Student: The target is endoribonuclease YbeY from the Terrabacteria group, possibly just one domain of it: MRVSVTVQVRRPGITARRLQQIVRHVVRRHRSRIGSEIGVALVSDRTIRTLNAVFLHHDFPTDVLAFPAGPRNGPPPAGTGRYGGDIVISVDRARVQARAVGHPVGTEIALLAVHGVLHLLGYNDHRPRQASRMARRQRTLLAEAGIEVAG

The starting design is an 86-residue minibinder: MNKNKTKKERRIESVEKQLKDVNKDLEELKKIPEYKEYFKDFDKMEFPDDIEFLKALMEVLKNVPGIEAFALFVKAAKALDDLKDL

Structure prediction before any mutation:
Amino acid sequence: MRVSVTVQVRRPGITARRLQQIVRHVVRRHRSRIGSEIGVALVSDRTIRTLNAVFLHHDFPTDVLAFPAGPRNGPPPAGTGRYGGDIVISVDRARVQARAVGHPVGTEIALLAVHGVLHLLGYNDHRPRQASRMARRQRTLLAEAGIEVAG
Amino acid sequence: MNKNKTKKERRIESVEKQLKDVNKDLEELKKIPEYKEYFKDFDKMEFPDDIEFLKALMEVLKNVPGIEAFALFVKAAKALDDLKDL
Repeated sequence: MRVSVTVQVRRPGITARRLQQIVRHVVRRHRSRIGSEIGVALVSDRTIRTLNAVFLHHDFPTDVLAFPAGPRNGPPPAGTGRYGGDIVISVDRARVQARAVGHPVGTEIALLAVHGVLHLLGYNDHRPRQASRMARRQRTLLAEAGIEVAG
Repeated sequence: MNKNKTKKERRIESVEKQLKDVNKDLEELKKIPEYKEYFKDFDKMEFPDDIEFLKALMEVLKNVPGIEAFALFVKAAKALDDLKDL
């Protein structure tokens, strides 16, 4: 599993290596048929809004977007790994949310990364039972990666 | 040598560097024939400015698979945002 991290903001509060470890852990725990390559981008509110607008999903700031590979793209070009999708995280939103909850921004970015990967893996939170399952999964995966939410 | 650079001049230089990086990464991506095919119509276009170039590039890239294409897409988005602030 290859995880590519792009950092476009200063002091995101978590290292690229740490984020790669967390994403690999989540994927390994699921025996996934997701591709062997996942991209993660740490960006500003402005940039995530621009990305969201180009895809015509939302014009409002958001905290995380997940872009699955899609069934019609077929295999990646020769010389590339299998594409599993991409996750974009707003560090600006993560800072606001981390302050509101009372934990480090790096913890919030880890939460958002796990959330995004679970969406790439096919989880959703549209219905109450699905949301509860996803939330429980997020807590378990974070704890396994050594990330605790202190009270 | 850069004793008198303004904040705006530094932002212009940053955007110019970002545009150079975008163009470099695009040319690297197109060295792979399958990726080059995604850009065949794009390569025939002319753009009145860098804003229109970046917008058109992002429209192509949103349909191009792979982590390198996505990284380029994110770079183009940042460059577009920074350019609009000038």

Where do they meet?

Tutor: Mostly along the binder's fourth helix. Its I67, F70 and V74 lie against the target's strands, F73 and A77 meet a target helix carrying L51, V54 and F55, and D81, D82 and D85 gather around target R46. The binder's third helix also reaches target V54 and F55, while its second touches P77 in a target loop. All structures and binding effects discussed here are computed predictions, not measurements.

Student: What happens with K62→R, I67→L and K78→Y together? K62 contacts target V54 and F55, I67 rests on target R2, E37, I38 and Y83, and K78 meets target Q8.

Tutor: The variant ranks far lower than the start. It has no reliably modelled pose, so contacts cannot tell us which mutation is responsible.

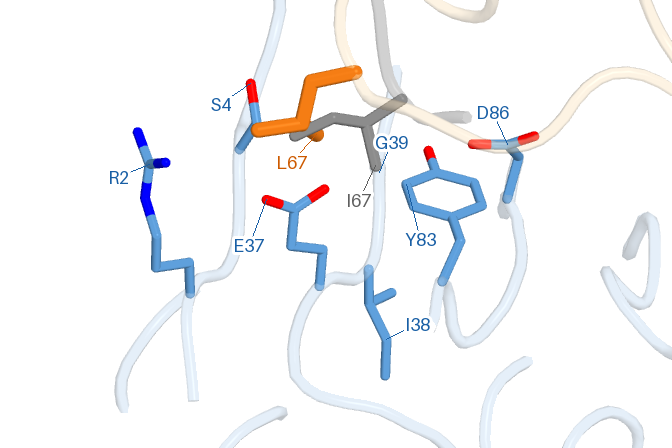
I67→L near target R2, E37, I38 and Y83, with the old side chain gray, the new one orange and target residues blue. These views use one predicted model apiece and draw its polar contacts as dashes; the discussion ignores those that don't recur across predictions.

Student: And I67→V alone, against that same patch?

Tutor: Predicted affinity is much higher, and this becomes the parent sequence, the basis for further mutations. V67 keeps target E37, I38 and Y83 and trades R2 for G39, while binder K62 loses its hydrogen bond to the target V54 backbone. Glycine has no side chain, so the shorter valine may let the helix settle closer to the strand there.

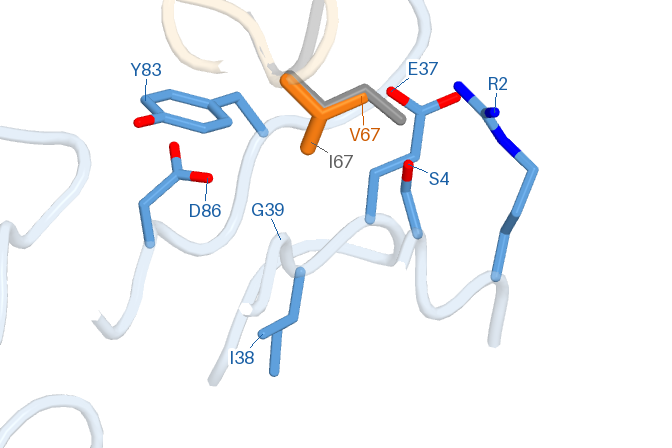
I67→V beside target E37, I38, G39 and Y83.

Student: What about E34→K, Y35→Q and P65→I? E34 and Y35 touch target P77, Y35 also reaches T80, and P65 meets target P76 and Y83.

Tutor: That ranks lower than the parent sequence. K34 only grazes target G79, Q35 has no stable partner, and I65 contacts target P77, T80 and Y83. Losing an aromatic ring against proline may hurt, though that change is not isolated.

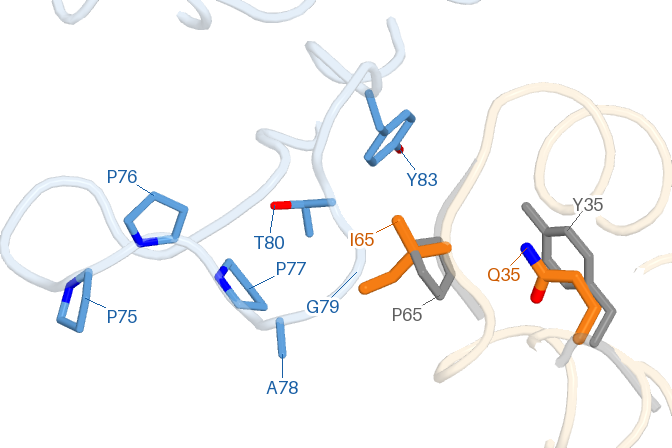
P65→I and Y35→Q near target P76, P77, T80 and Y83.

Student: Consider K62→E, E68→P and F70→Y. K62 now contacts target V54, F55 and R72, E68 forms a salt bridge with target R2, and F70 nestles against target F67, D86 and V88.

Tutor: Predicted affinity is far lower, and no dependable pose emerges. Proline could disturb the helix, or tyrosine's hydroxyl could be hard to bury, but both are guesses.

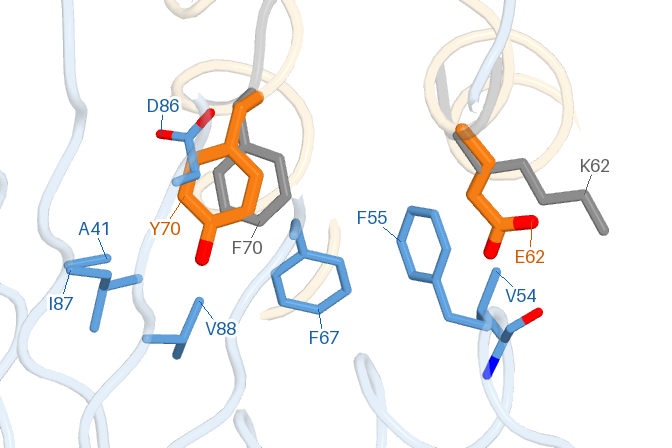
F70→Y and K62→E, laid onto the earlier design's pose, near target V54, F55, F67, D86 and V88.

Student: D85 forms a salt bridge with target R46. What does D85→E do?

Tutor: The ranking is about unchanged. E85 keeps the bridge and leans against R46, while binder D81 loses its own bridge to that arginine, perhaps an even exchange.

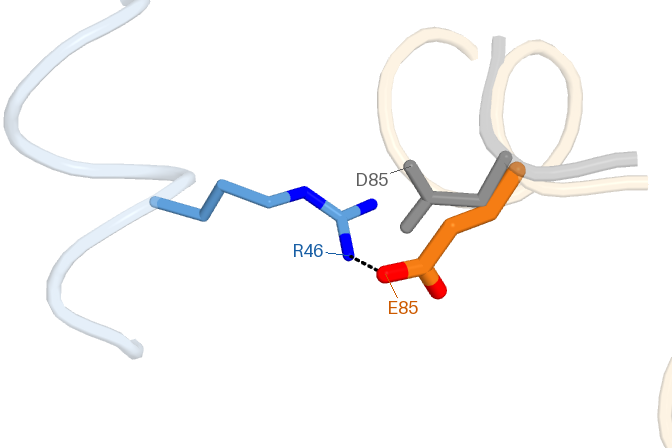
D85→E beside target R46.

Student: How about K62→R, N63→S and A71→V? K62 meets target V54, F55 and R72, whereas N63 and A71 only brush target N73 and T6, respectively.

Tutor: This variant ranks far lower. R62 touches target F55 and hydrogen-bonds to the V54 backbone, S63 has no lasting contact, and V71 still skims T6. Binder V67 loses target I38 while F70 gains target A41, suggesting an unfavorable shift of the helix.

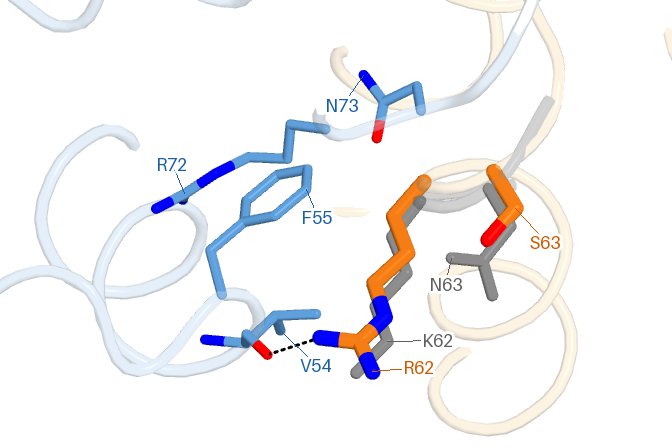
K62→R and N63→S near target V54, F55, R72 and N73.

Student: And K8→R, in the binder's first helix, where the lysine has no regular target partner?

Tutor: Predicted affinity hardly moves. Arginine finds no partner either, as one might expect for a similar side chain away from the interface.

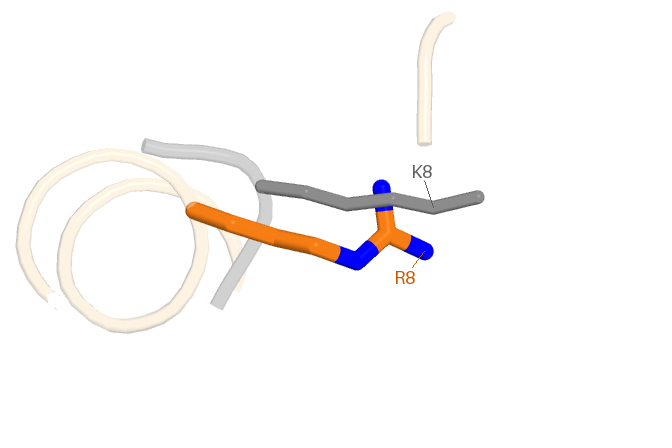
K8→R, with no target residue close enough to draw.

Student: What if D85→S replaces the acid that pairs with target R46?

Tutor: It ranks about level with the parent sequence. S85 scarcely reaches R46, and binder D81 loses its salt bridge too. These charge pairs seem dispensable, possibly because water competes for them.

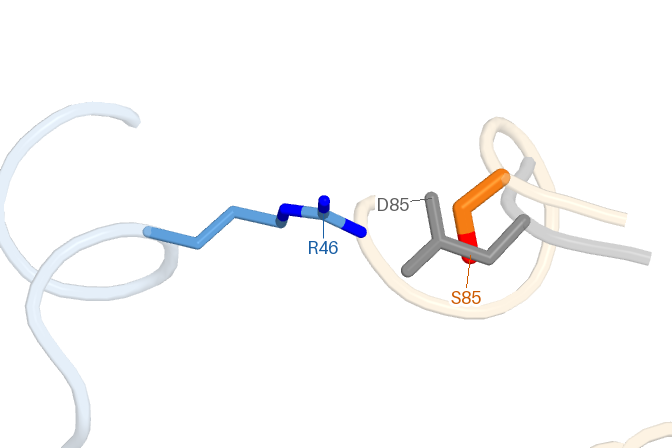
D85→S beside target R46.

Student: Take K62→I, A71→Q and D81→N. K62 contacts target V54, F55 and R72, and A71 brushes target T6. D81 pairs with target R46 and hydrogen-bonds to T47 and T50.

Tutor: Predicted affinity is much lower. I62 keeps V54 and F55 but loses R72, and Q71 grazes target S4 and T6. N81 still touches R46 and bonds to T50, without the salt bridge or T47 bond. That thinner network may contribute, though binder V67 also loses target I38.

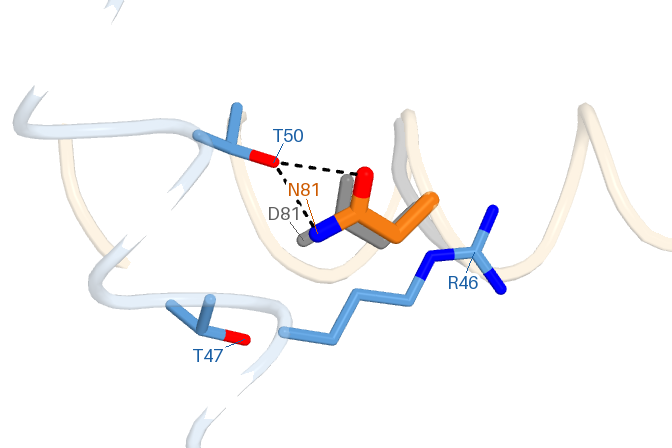
D81→N among target R46, T47 and T50.

Student: K78 lies against target Q8. How does K78→T fare?

Tutor: It ranks about the same. Threonine still meets Q8, so lysine's length and charge appear unnecessary. Binder V74 loses its backbone hydrogen bond to Q8, and A77 its contact with target L51, at no evident net cost.

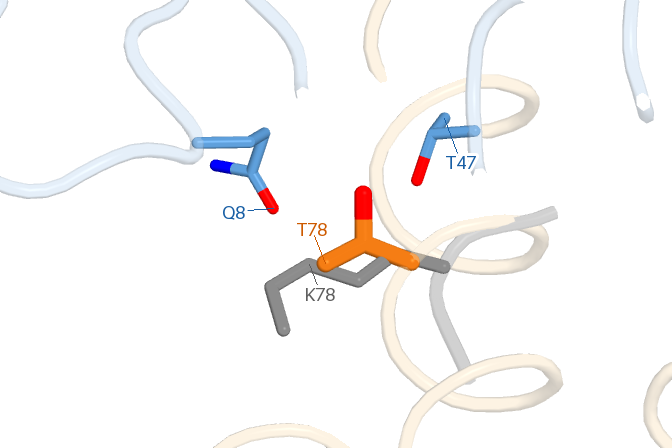
K78→T near target Q8 and T47.

Student: What of Y38→R, M58→E and F70→Y? Y38 lightly touches target P77, M58 skims target T50 and V54, and F70 sits against target F67, D86 and V88.

Tutor: The combination ranks far lower, with no trustworthy pose. Both variants containing Y70 fare badly, which casts suspicion on the hydroxyl, but both also put a glutamate near the hydrophobic target V54.

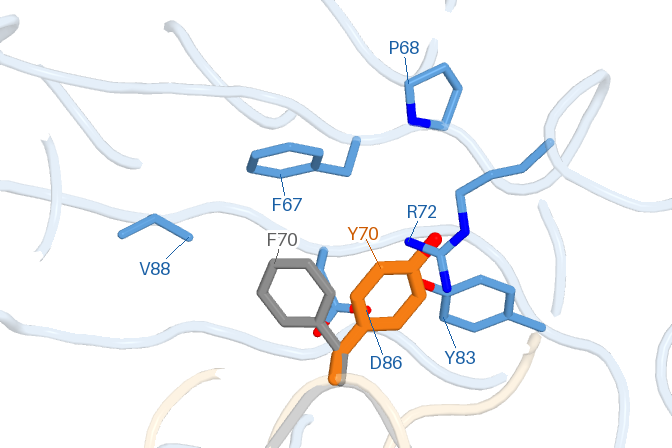
F70→Y, laid onto the earlier design's pose, near target F67, D86 and V88.

Student: And E34→I, M58→F and F70→P? E34 touches target P77, and the other two start from the contacts just described.

Tutor: Predicted affinity is far lower, and the binder cannot be placed with confidence. Proline removes the aromatic ring and a backbone hydrogen-bond donor, a plausible but unproven cause.

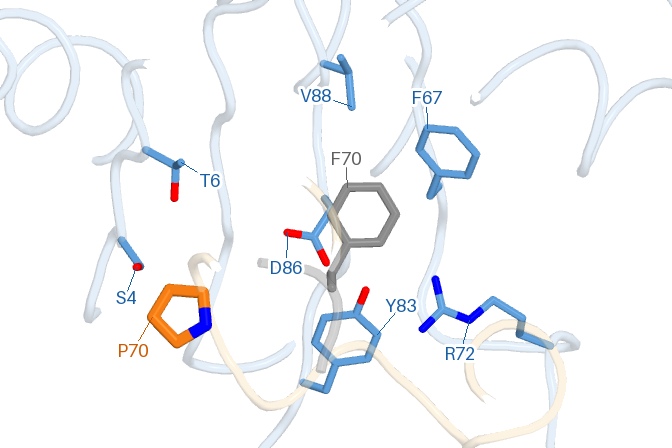
F70→P, laid onto the earlier design's pose, near target F67, D86 and V88.

Student: Suppose V67→Y, F70→N and D81→Q come together. V67 covers target E37 through G39 and Y83, F70 meets target F67, D86 and V88, and D81 engages target R46, T47 and T50.

Tutor: They rank far lower, leaving the pose uncertain. Three well-connected positions change at once, so crowding, lost hydrophobic packing and disrupted hydrogen bonds are all candidates.

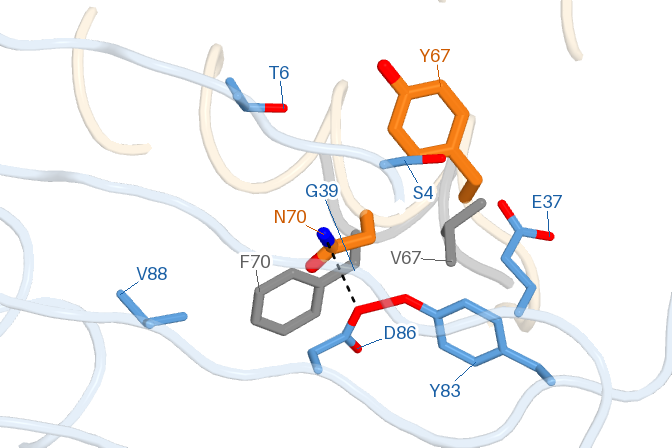
V67→Y and F70→N near target E37, G39, Y83, D86 and V88.

Student: How about K62→Y, V74→T and D81→S? K62 meets target V54, F55 and R72, V74 contacts target Q8 and A41, and D81 has those same polar partners.

Tutor: Predicted affinity is lower. Y62 contacts target F55, F67 and R72, T74 keeps valine's partners, and S81 retains R46 but loses T47 and T50. Binder V67 also loses target I38 and Y83, and F70 loses target F67. Those losses probably outweigh the contacts gained nearby.

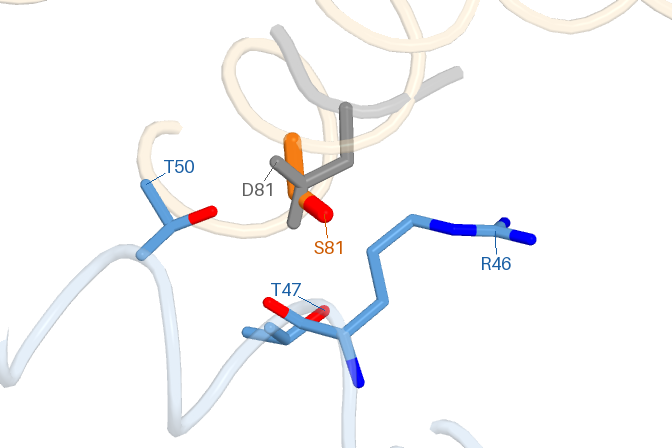
D81→S beside target R46, T47 and T50.

Student: What happens with E34→M, G66→E and F70→Q? E34 touches target P77, G66 in the binder's loop grazes target Y83 and D86, and F70 occupies its patch around target V88.

Tutor: This ranks far lower and yields no convincing pose. Glutamine gives up the hydrophobic ring, and glutamate might be repelled by target D86, but there are no reliable contacts to check either idea.

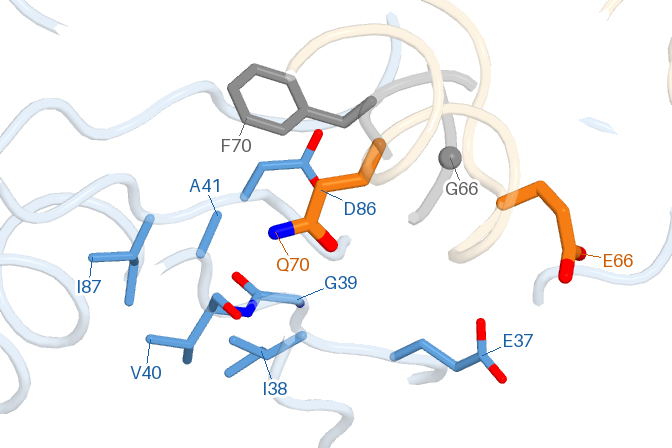
F70→Q and G66→E near target G39, A41 and D86.

Student: Consider E59→L, V67→D and F73→M. E59 brushes target V54, V67 lies beside target E37 and its neighbors, and F73 spans target L51, V54 and F55.

Tutor: Here predicted affinity is much lower. L59 meets V54 and F55, while M73 keeps only F55. D67 touches target S4 and forms a salt bridge with R2, which binder E68 loses. It also puts negative charge near target E37, likely a poor substitute for valine's packing.

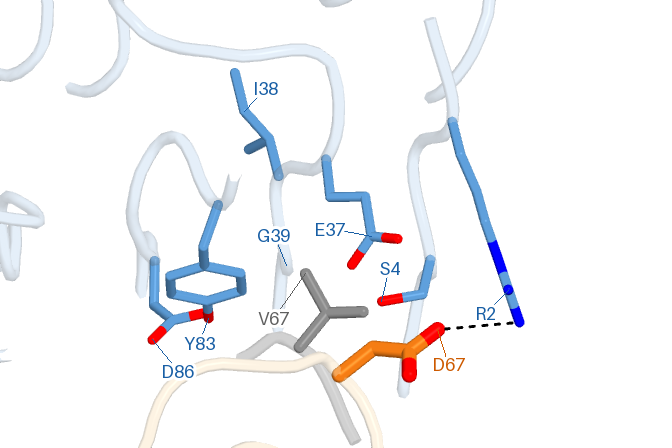
V67→D near target R2, S4 and E37.

Student: And E13→D, N63→H and F73→A? E13 has no stable target contact, N63 grazes target N73, and binder F73 rests on target L51, V54 and F55.

Tutor: The variant ranks far higher and becomes the parent sequence. Neither D13 nor H63 makes lasting contact, and A73 touches only F55. Binder M58 now packs against target V54 and K62 regains its hydrogen bond to that residue's backbone, though P65 loses target Y83. Removing the bulky ring may let the third helix sit better, but no variant isolates that mutation.

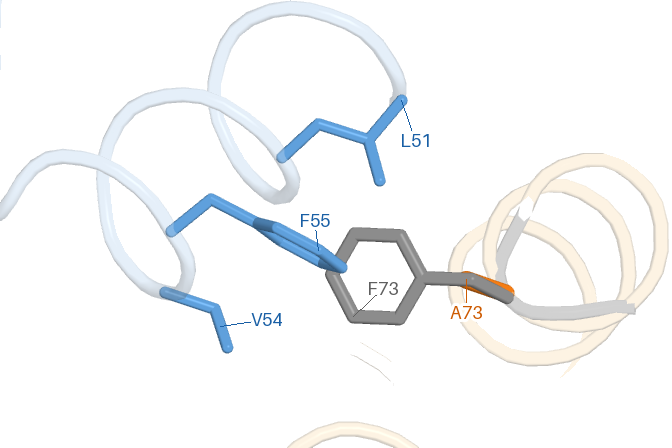
F73→A facing target L51, V54 and F55.

Student: G66 only skims target Y83 and D86. What does G66→W do?

Tutor: Predicted affinity is far lower than for the new parent sequence. W66 contacts target F55, F67 and R72 and hydrogen-bonds to D86. However, binder E34 loses target P77, Y35 loses target T80, and K62 loses its bond to target V54. Tryptophan may wedge the partners apart or strain a turn suited to glycine.

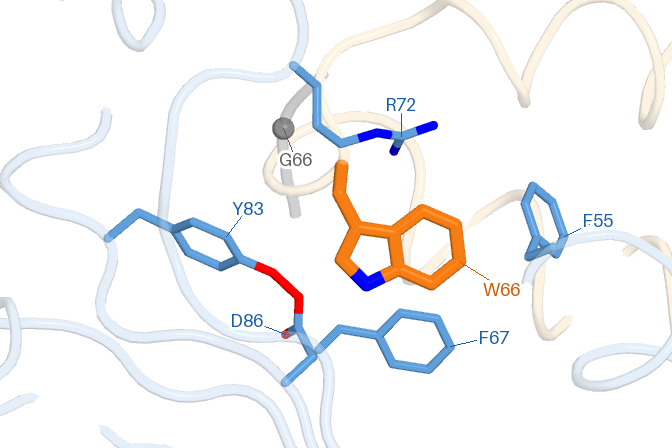
G66→W near target F55, F67, R72 and D86, with the old binder laid onto the new pose.

Student: What about R11→K, S14→N and K84→E? The first two lack steady target partners, and K84 just reaches target R46.

Tutor: The ranking is essentially unchanged, so the parent sequence stays. K11 and N14 remain unengaged, while E84 forms a salt bridge with R46. With binder acids already nearby, another probably adds little.

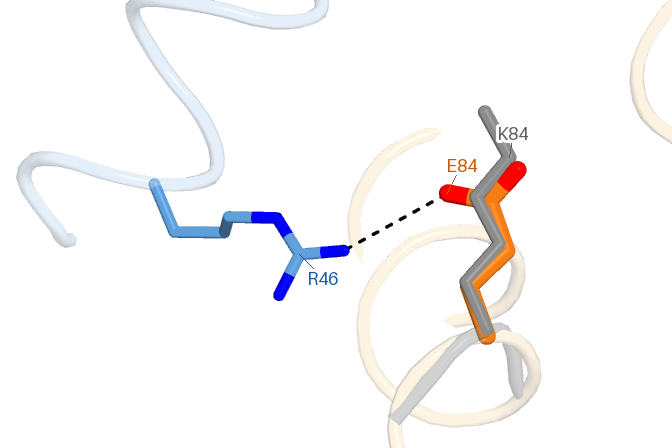
K84→E beside target R46.

Student: Which design is best overall?

Tutor: The one carrying I67→V, E13→D, N63→H and F73→A, which ranks far higher than the start and has a confidently predicted interface: MNKNKTKKERRIDSVEKQLKDVNKDLEELKKIPEYKEYFKDFDKMEFPDDIEFLKALMEVLKHVPGVEAFALAVKAAKALDDLKDL

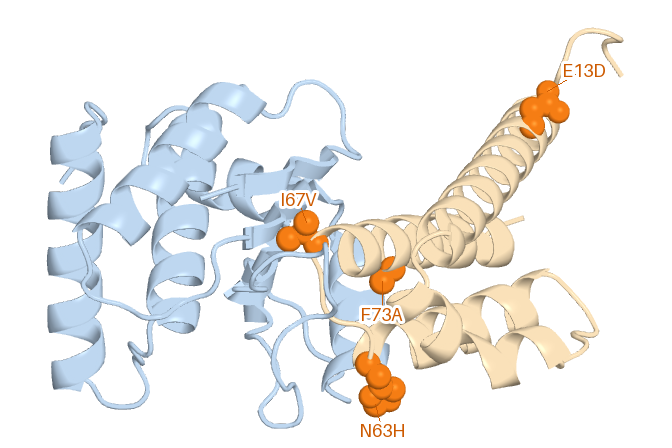
The whole final complex, with the target pale blue, the binder pale orange and side chains that differ from the start as orange spheres.

Student: So what does this target want from a binder?

Tutor: The predictions favor a close-fitting helix with bulk in selected places. The clearest evidence is for compact, hydrophobic valine at binder position 67, over target I38 and G39. Phenylalanine at 70 meets target F55, F67, D86 and V88, and every variant replacing it ranks far lower, although all carry other mutations. Alanine appears favored at 73, with the same caveat, while binder V74 and A77 extend the packing to target A41 and L51.

Around that core, the predictions favor keeping binder D81 for its hydrogen bonds to target T47 and T50, K62 beside target V54 and F55, and Y35 against target P77, though the evidence comes only from combined mutations. They argue against a large side chain at binder G66 and, less directly, against an acid or aromatic ring at 67. Adding salt bridges to target R46 brings no clear predicted gain, and extra contacts seem a poor bargain when they displace existing ones.